Interviewer: The target is a YdhG-like domain-containing protein from Rhodobacterales: MAEDPDSYIADQPVAQARALRRLRNFLADRIAHAGVAVEEAMSYGMPGFRVLSGPGRGKMLLGYAGWQAHLAIYPHSGSVLAQMHAETRGMSQTNSALHVAIGDLPPEAVVDRMIQLRLQEIGRPPAP

The starting binder is an antibody Fv: VH: QVQLVQSGAEVKKPGASVKVSCKASGYTSTWFLINWVRQAPGQGLEWMGWIFAANGVTNYAQKVQGRVTMTADTSTSTAYMDLRSLRSDDTAVYYCARTNLFSSGLAADVWGQGTTVTVSS VL: DIVMTQTPLSLSVTPGQPASISCKSSQSLVDDDGNNLLYWYLQKPGQPPQLLIYKASNRASGVPDRFSGSGSGTDFTLKISRVEAEDVGIYYCMQAREEPFTFGQGTKVEIK

Here is the predicted structure of the unmutated complex.
């Protein structure tokens, strides 16, 4: 089992590893833009971002993973994507995972909404 | 090869303010915290708070809440700690310390050399 | 606040002999993922602190293997298998489970 996100990514096939680095940087940028302090961490064998302070400290904000045919983004919730049908129209997903084609990025607005809803769920006030 | 270099010693009177700088070199990203930790003469270590370099989010120890402001200037790679309304018991060596947020949690793995602040009446 | 209690507060050790420092916390330091958020620092005379051990048992880069950390929950131990002259200084444990992050009182290690 990978000890950290860099080790997880390095263990992936070359195409997935490259795509995961782009996705990680993209997610990190959107989280920073939302005004949240996070650390990178492993949870349930997958890399992600854990909240560092305030309400929800210690909870995973977002996770991500590489799969054979796609990447996935996880809000660590069965409820967040259910509230986003308009924003995710036409995107492959499950109740708890948004799928992203390898080499692609989701729209910023989709990730921003996912972050907003997850923050509300873990008891943080929305950023101004 | 990350290094933190702090500003020089300060002598202040009670009621004044002090601003200590902490310049980072050899870094490759803003994905880190700068912690501020102080040590009164002959005493142990006291955490004052941190700033997240990527977006300026701060977290202050309650004991200094209201008197401290931590900032970061990414263009100069410099963090600052401004402590106001100084008292004699603020006399201490002030350290900045970096936390790499990748895998070590909240460990401070690189420390500045320290800045002595003396508050005397 | 989580109180961190170190014992002993002072050690005088013959070179080459082992040393052991205990750190106890007033609350569990385990996070939701099973990590023990406990850290060991050494402050050598006239120097800033330096990281020795992170997450209870992991040696930081460049730290000799004579240093080891163990324990979980509320009870933690730092061991030095063979104390050398360069190991002189004050050892601090620190918790990062809950703000404010707090340090133990320190354990001064000296050579006999």
């Amino acid at each position: 089992m990978a000890e950290d996100p860099d080790s997880y990514i390095a263990d992936q096939p070359v195409a997935q590893a490259r795509a995961l680095r782009r996705l990680r940087n993209f997610l990190a940028d959107r989280i920073a833009h939302a005004g949240v302090a996070v650390e990178e961490a492993m949870s349930y064998g997958m890399p992600g971002f854990r909240v560092l302070s305030g309400p929800g400290r210690g909870k995973m904000l977002l996770g991500y993973a590489g799969w054979q045919a796609h990447l996935a983004i996880y809000p660590h919730s069965g409820s967040v994507l259910a509230q986003m049908h308009a924003e995710t129209r036409g995107m492959s997903q499950t109740n708890s995972a948004l799928h992203v084609a390898i080499g692609d990025l989701p729209p910023e607005a989709v990730v921003d909404r996912m972050i907003q809803l997850r923050l509300q769920e873990i008891g943080r006030p929305p950023a101004p | 090869q990350v290094q933190l270099v702090q500003s020089g010693a300060e002598v202040k009177k009670p009621g004044a303010s002090v601003k200590v700088s902490c310049k980072a070199s050899g870094y490759t990203s803003t994905w880190f915290l700068i912690n501020w930790v102080r040590q009164a003469p002959g005493q142990g270590l006291e955490w004052m708070g941190w700033i997240f370099a990527a977006n300026g989010v701060t977290n202050y120890a309650q004991k200094v809440q209201g008197r401290v402001t931590m900032t970061a200037d990414t263009s100069t790679s410099t963090a600052y700690m401004d402590l106001r309304s100084l008292r004699s018991d603020d006399t201490a060596v002030y350290y900045c310390a970096r936390t790499n947020l990748f895998s070590s949690g909240l460990a401070a793995d690189v420390w500045g050399q320290g800045t002595t602040v003396t508050v005397s009446s | 606040d989580i109180v961190m209690t170190q014992t002993p507060l002072s050690l005088s050790v013959t070179p080459g002999q082992p040393a052991s420092i205990s750190c106890k916390s007033s609350q569990s330091l385990v996070d939701d993922d099973g990590n023990n958020l406990l850290y060991w620092y050494l402050q050598k005379p006239g120097q800033p602190p330096q990281l020795l051990i992170y997450k209870a048992s992991n040696r930081a880069s460049g730290v000799p293997d004579r240093f080891s950390g163990s324990g979980s929950g509320t009870d933690f131990t730092l061991k030095i298998s063979r104390v050398e002259a360069e190991d002189v200084g004050i050892y601090y444990c620190m918790q990062a489970r809950e703000e404010p992050f707090t340090f133990g009182q320190g354990t001064k290690v000296e050579i006999k």

Where do they meet?

Designer: The heavy chain loops cover a largely hydrophobic patch around target A28, A37, V38, F49 and L52, beside acidic E39 and E40. The light chain faces the target's basic R50, R57 and K59. Numbering is sequential along each chain, not by an antibody scheme. Every structure and outcome here is computed, and none is measured.

Interviewer: The first step is W to Y at heavy position 31, in CDR-H1. What happens?

Designer: A large predicted loss. The tryptophan rests on target A28, V38 and F49, whereas the tyrosine variant cannot be placed reliably. Its hydroxyl may be unwelcome on that nonpolar surface.

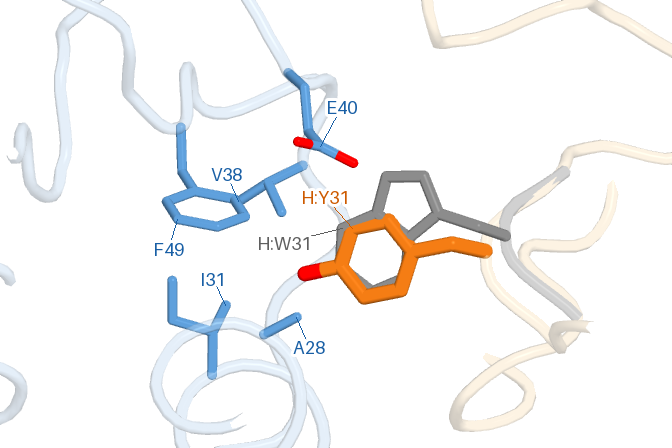
W to Y at heavy position 31, with the old side chain gray, the new one orange, and target A28, I31, V38, E40 and F49 blue. These views use one predicted model apiece and draw its polar contacts as dashes; only those that persist from model to model count as bonds in the text.

Interviewer: And F to S at light position 101, in CDR-L3?

Designer: Computed binding holds level, and the starting design remains the current lead. The ring only grazes target R57 and serine makes no lasting contact, so this position seems peripheral.

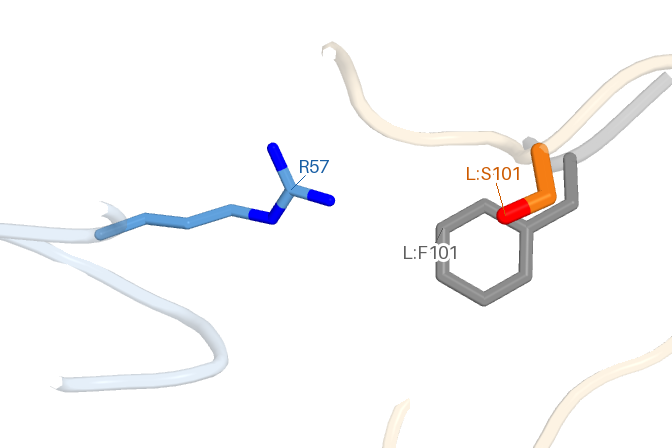
F to S at light position 101, with target R57.

Interviewer: What about F to S at heavy position 52 with N to S at heavy 55, both in CDR-H2?

Designer: The modelled interface deteriorates sharply. Heavy F52 lies against target A37, and heavy N55 hydrogen bonds to the backbone of target A32 and V36. Serines may be too short for these roles, but there is no dependable structure to check, and the blame cannot be divided.

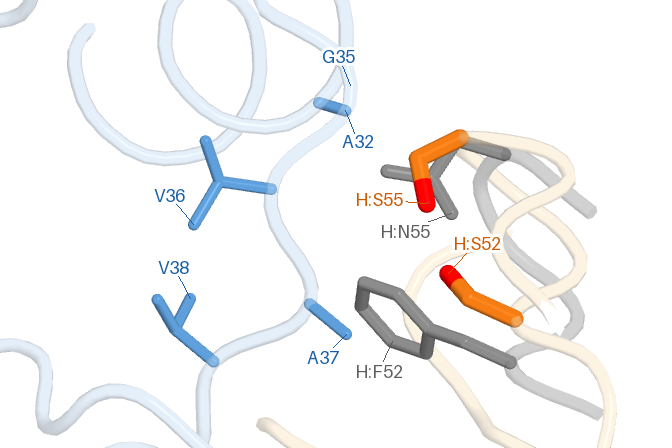
F to S at heavy position 52 and N to S at heavy 55, with target A32, V36 and A37.

Interviewer: F to V at heavy position 102, in CDR-H3?

Designer: Predicted affinity rises, and this becomes the current lead. Phenylalanine presses against target D4, P5, D6 and E40, which valine merely brushes. Withdrawing a bulky hydrophobic ring from mostly acidic neighbours may leave them better hydrated.

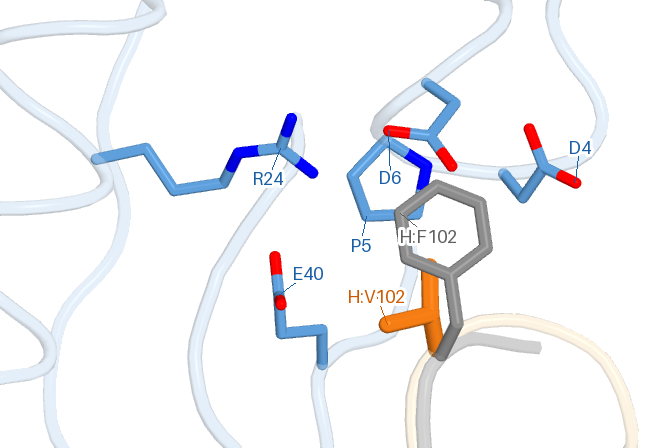
F to V at heavy position 102, with target D4, P5, D6 and E40.

Interviewer: Then F to Y at heavy position 32, in CDR-H1, with V to R at heavy 102?

Designer: That is a predicted gain, and both mutations are carried forward. Where valine hardly reaches the target, arginine forms a salt bridge with E40 and a hydrogen bond to N25, despite the target's positive R24 nearby. Heavy L106 also settles against target L52. Heavy position 32 makes no stable contact either way, so arginine is the likelier cause, though this step does not isolate it.

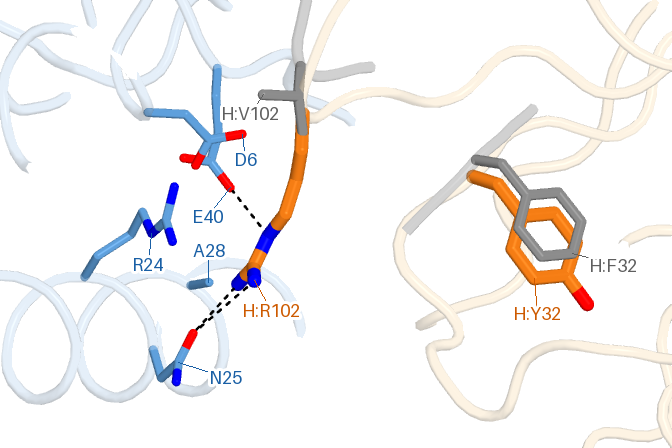
V to R at heavy position 102 and F to Y at heavy 32, with target R24, N25 and E40.

Interviewer: What does R to T at heavy position 102 do?

Designer: Computed binding goes down. Threonine only skims target D4, P5 and E40, giving up the salt bridge and the bond to N25. This suggests that arginine's reach and charge matter in their own right.

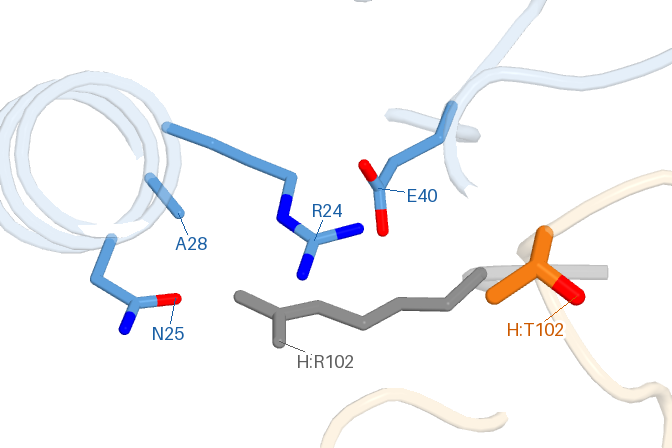
R to T at heavy position 102, with target R24, N25 and E40.

Interviewer: How about F to I at heavy position 52 with E to K at light 99, in CDR-L3?

Designer: Predicted affinity falls. Isoleucine still meets target A37 but loses V36. Light E99 forms a salt bridge with target R57, while lysine finds no regular partner. Charge repulsion is a plausible reason, although either mutation could contribute.

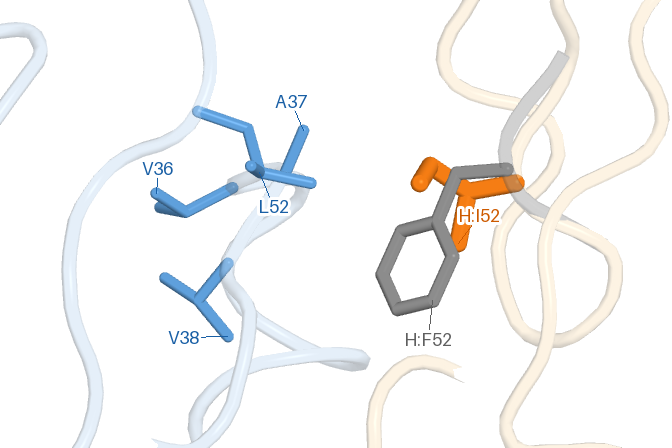
F to I at heavy position 52, with target V36, A37, V38 and L52.

Interviewer: In CDR-H3, L to Y at heavy position 101 with R to Q at heavy 102?

Designer: The pair brings a large predicted loss. Heavy L101 nestles against target E39 and L52, its backbone hydrogen bonded to that of E40. Tyrosine might crowd that spot, and glutamine lacks the charge for a salt bridge, but the variant's placement is too uncertain to tell.

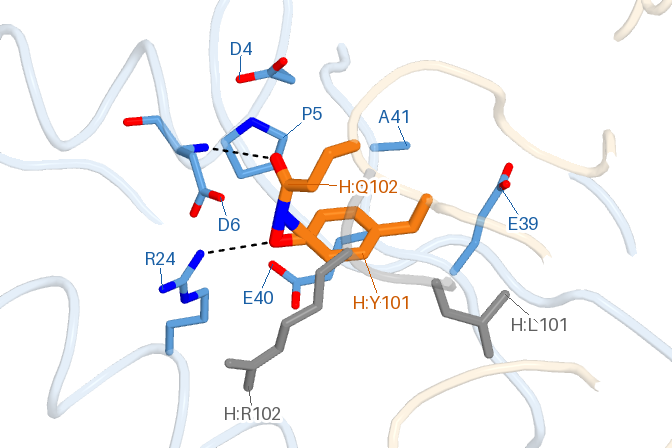
L to Y at heavy position 101 and R to Q at heavy 102, with target R24, E39 and E40.

Interviewer: E to L at light position 98, in CDR-L3?

Designer: Predicted affinity is essentially unchanged, so the current lead stays. Either side chain makes only glancing contact with target R57, and the charge here appears to matter little.

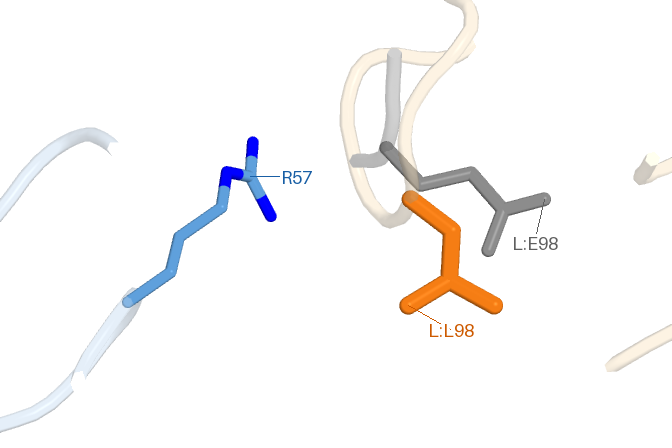
E to L at light position 98, with target R57.

Interviewer: And L to R at heavy position 101, alone?

Designer: Computed binding goes down steeply. Arginine keeps the backbone bond to target E40 and adds a salt bridge to it, but leucine's packing against E39 and L52 disappears. The snug fit seems worth more than another charge pair, especially with heavy R102 already next door.

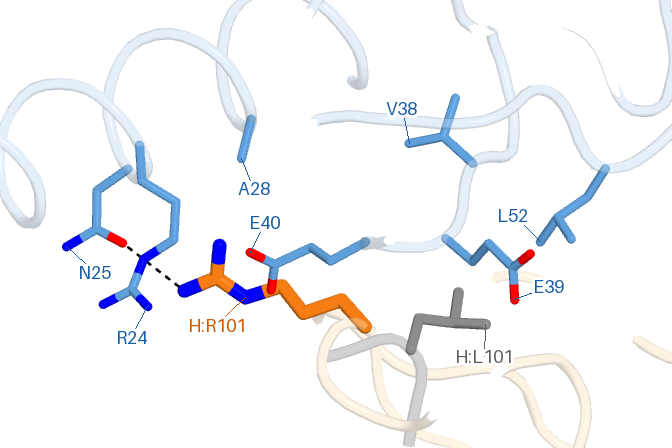
L to R at heavy position 101, with target E39, E40 and L52.

Interviewer: What of V to T at heavy position 57, in CDR-H2, with L to Q at heavy 101?

Designer: The modelled interface deteriorates. Threonine stays against target A37 and trades packing on G35 for a hydrogen bond to its backbone. Glutamine bonds to the backbone of target V38 and keeps E39 and E40, but loses L52. The new bonds may not repay the cost of burying polar groups, though neither mutation is tested separately.

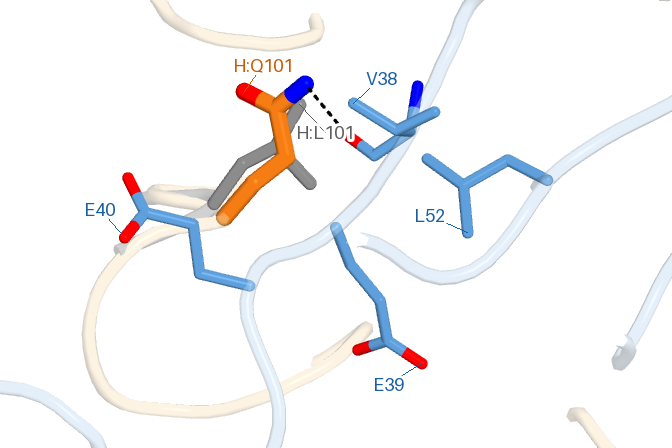
L to Q at heavy position 101, with target V38, E39, E40 and L52.

Interviewer: Next, L to K at heavy position 106, in CDR-H3, with D to F at light 33, in CDR-L1?

Designer: Computed binding is about the same, and neither is kept. Lysine lets go of target L52. Phenylalanine exchanges a hydrogen bond to target S43 and a salt bridge with R50 for packing against R50 and M60. Light D32 loses its bridge to target K59, while heavy S104 engages target E39, E40 and A41, so the changes may cancel.

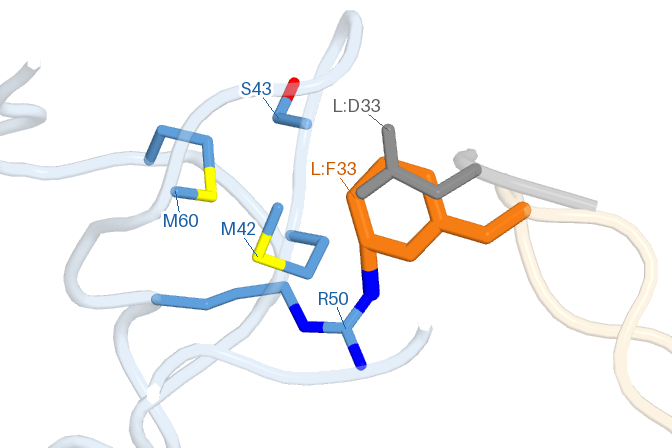
D to F at light position 33, with target S43, R50 and M60.

Interviewer: D to N at light position 33, with A to G at light 96, in CDR-L3?

Designer: This step gives a predicted loss. Neutral asparagine only brushes target M42 and R50, without aspartate's salt bridge or its bond to S43, and glycine drops a faint contact with target R57. The bridge from light D32 to target K59 also goes. Poorer charge pairing may be responsible, but so may a more flexible loop.

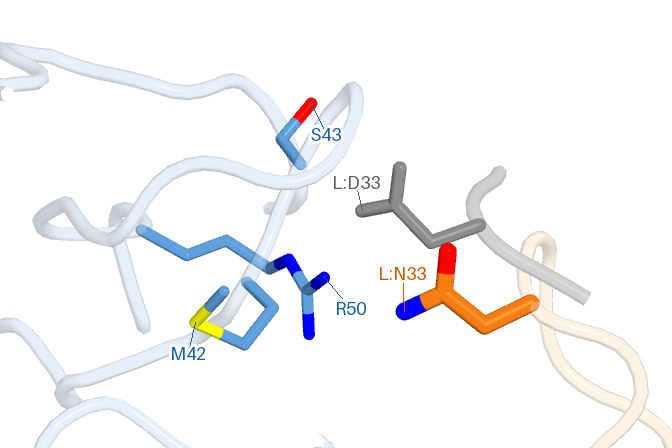
D to N at light position 33, with target M42, S43 and R50.

Interviewer: How does N to M at heavy position 59, in CDR-H2, fare?

Designer: The modelled interface is about as good as before, and the current lead stands. Methionine lies more fully against target S53 than asparagine does, to no evident benefit.

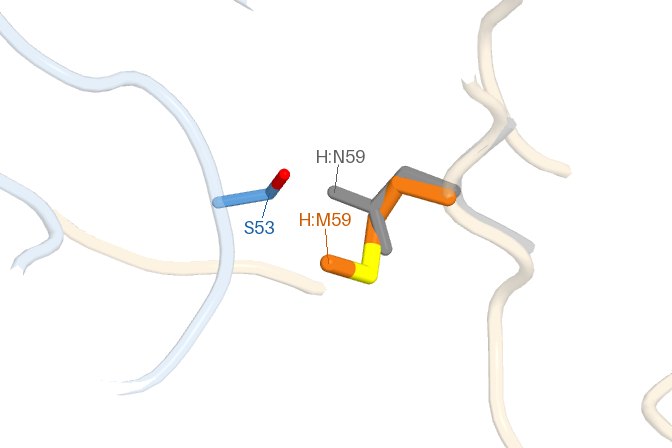
N to M at heavy position 59, with target S53.

Interviewer: And N to I at heavy position 55 with D to W at light 33?

Designer: Predicted affinity falls a long way. Isoleucine touches target A32, G35 and V36 but cannot make asparagine's hydrogen bonds to the backbone. Tryptophan spreads over target S43, Y44, R50 and M60 and bonds to the G58 backbone, but forfeits the R50 salt bridge. The added bulk apparently fails to replace the polar contacts, at one site or both.

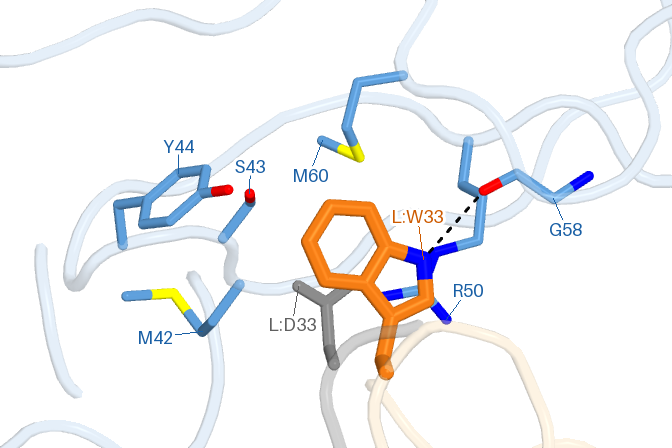
D to W at light position 33, with target S43, Y44, R50, G58 and M60.

Interviewer: W to F at heavy position 31 with R to L at heavy 102?

Designer: The modelled interface deteriorates greatly. Phenylalanine retains target A28, V38 and F49 and adds E40. Leucine touches target E40 but loses the salt bridge and the bond to N25, and light D33 parts from target S43. Given the threonine result, removing arginine is the likelier cause.

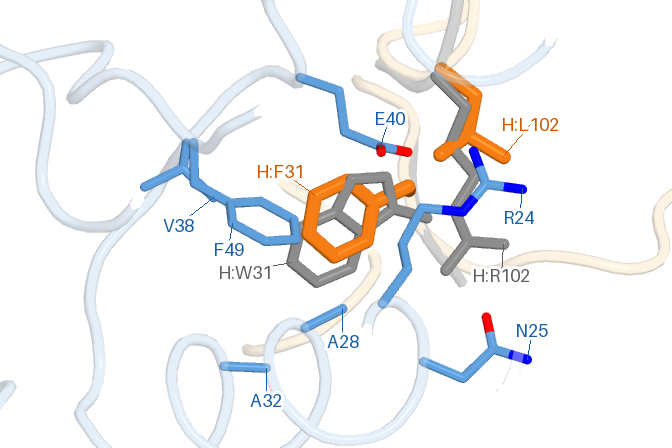
W to F at heavy position 31 and R to L at heavy 102, with target N25, A28, V38, E40 and F49.

Interviewer: W to F at heavy position 31 with E to D at light 99?

Designer: Computed binding goes up, and both mutations join the current lead. Phenylalanine covers target A28, V38 and F49 as tryptophan does, and also reaches E39 and E40. Aspartate preserves the salt bridge with target R57 on a shorter side chain. The compact ring may fit more closely, but neither mutation can take the credit alone.

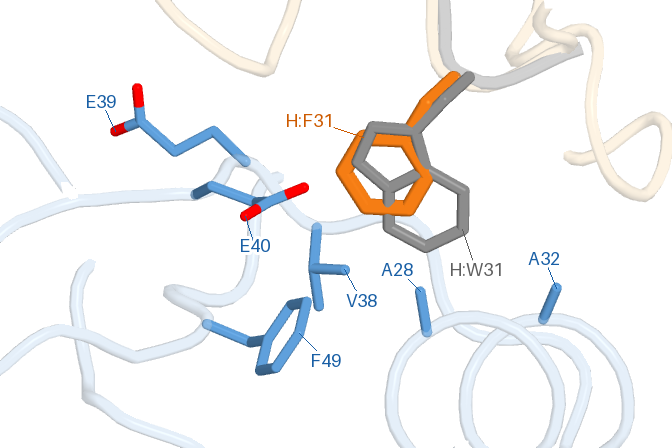
W to F at heavy position 31, with target A28, V38, E39, E40 and F49.

Interviewer: Which design is best overall?

Designer: The one carrying heavy F31, Y32 and R102 with light D99. It shows a large predicted gain over the start, with a confidently modelled interface: VH: QVQLVQSGAEVKKPGASVKVSCKASGYTSTFYLINWVRQAPGQGLEWMGWIFAANGVTNYAQKVQGRVTMTADTSTSTAYMDLRSLRSDDTAVYYCARTNLRSSGLAADVWGQGTTVTVSS VL: DIVMTQTPLSLSVTPGQPASISCKSSQSLVDDDGNNLLYWYLQKPGQPPQLLIYKASNRASGVPDRFSGSGSGTDFTLKISRVEAEDVGIYYCMQAREDPFTFGQGTKVEIK

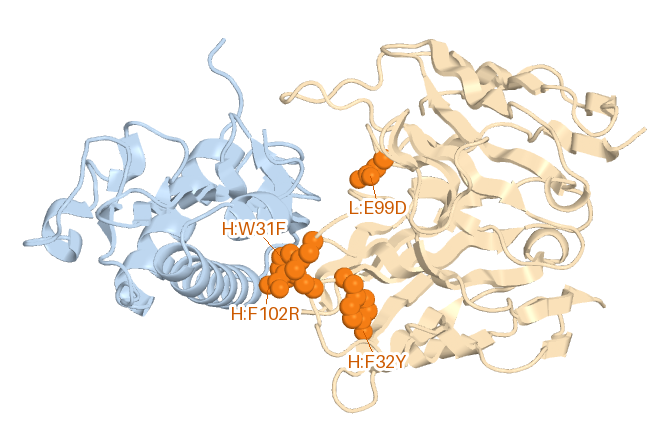
The final complex, with the target pale blue, the binder pale orange and side chains that differ from the start as orange spheres.

Interviewer: So what does this target want from a binder?

Designer: The predictions favor a hydrophobic centre flanked by matched charges. In the centre, that means phenylalanine or tryptophan at heavy 31 against target A28, V38 and F49, and leucine at heavy 101 against target E39 and L52. Heavy F52 and the backbone-bonding heavy N55 also look worth keeping, though the evidence comes from paired mutations.

Around that centre, they favor arginine at heavy 102 for target E40 and N25. Less certainly, they favor acids at light 33 and 99 for target R50 and R57, although phenylalanine at light 33 is tolerated in one pairing. Heavy 59, light 98 and light 101 seem indifferent to the mutations tried.

They argue against tyrosine at heavy 31, polar or charged replacements at heavy 101, and giving up arginine at heavy 102. Before adding a new contact, check which existing one it would cost.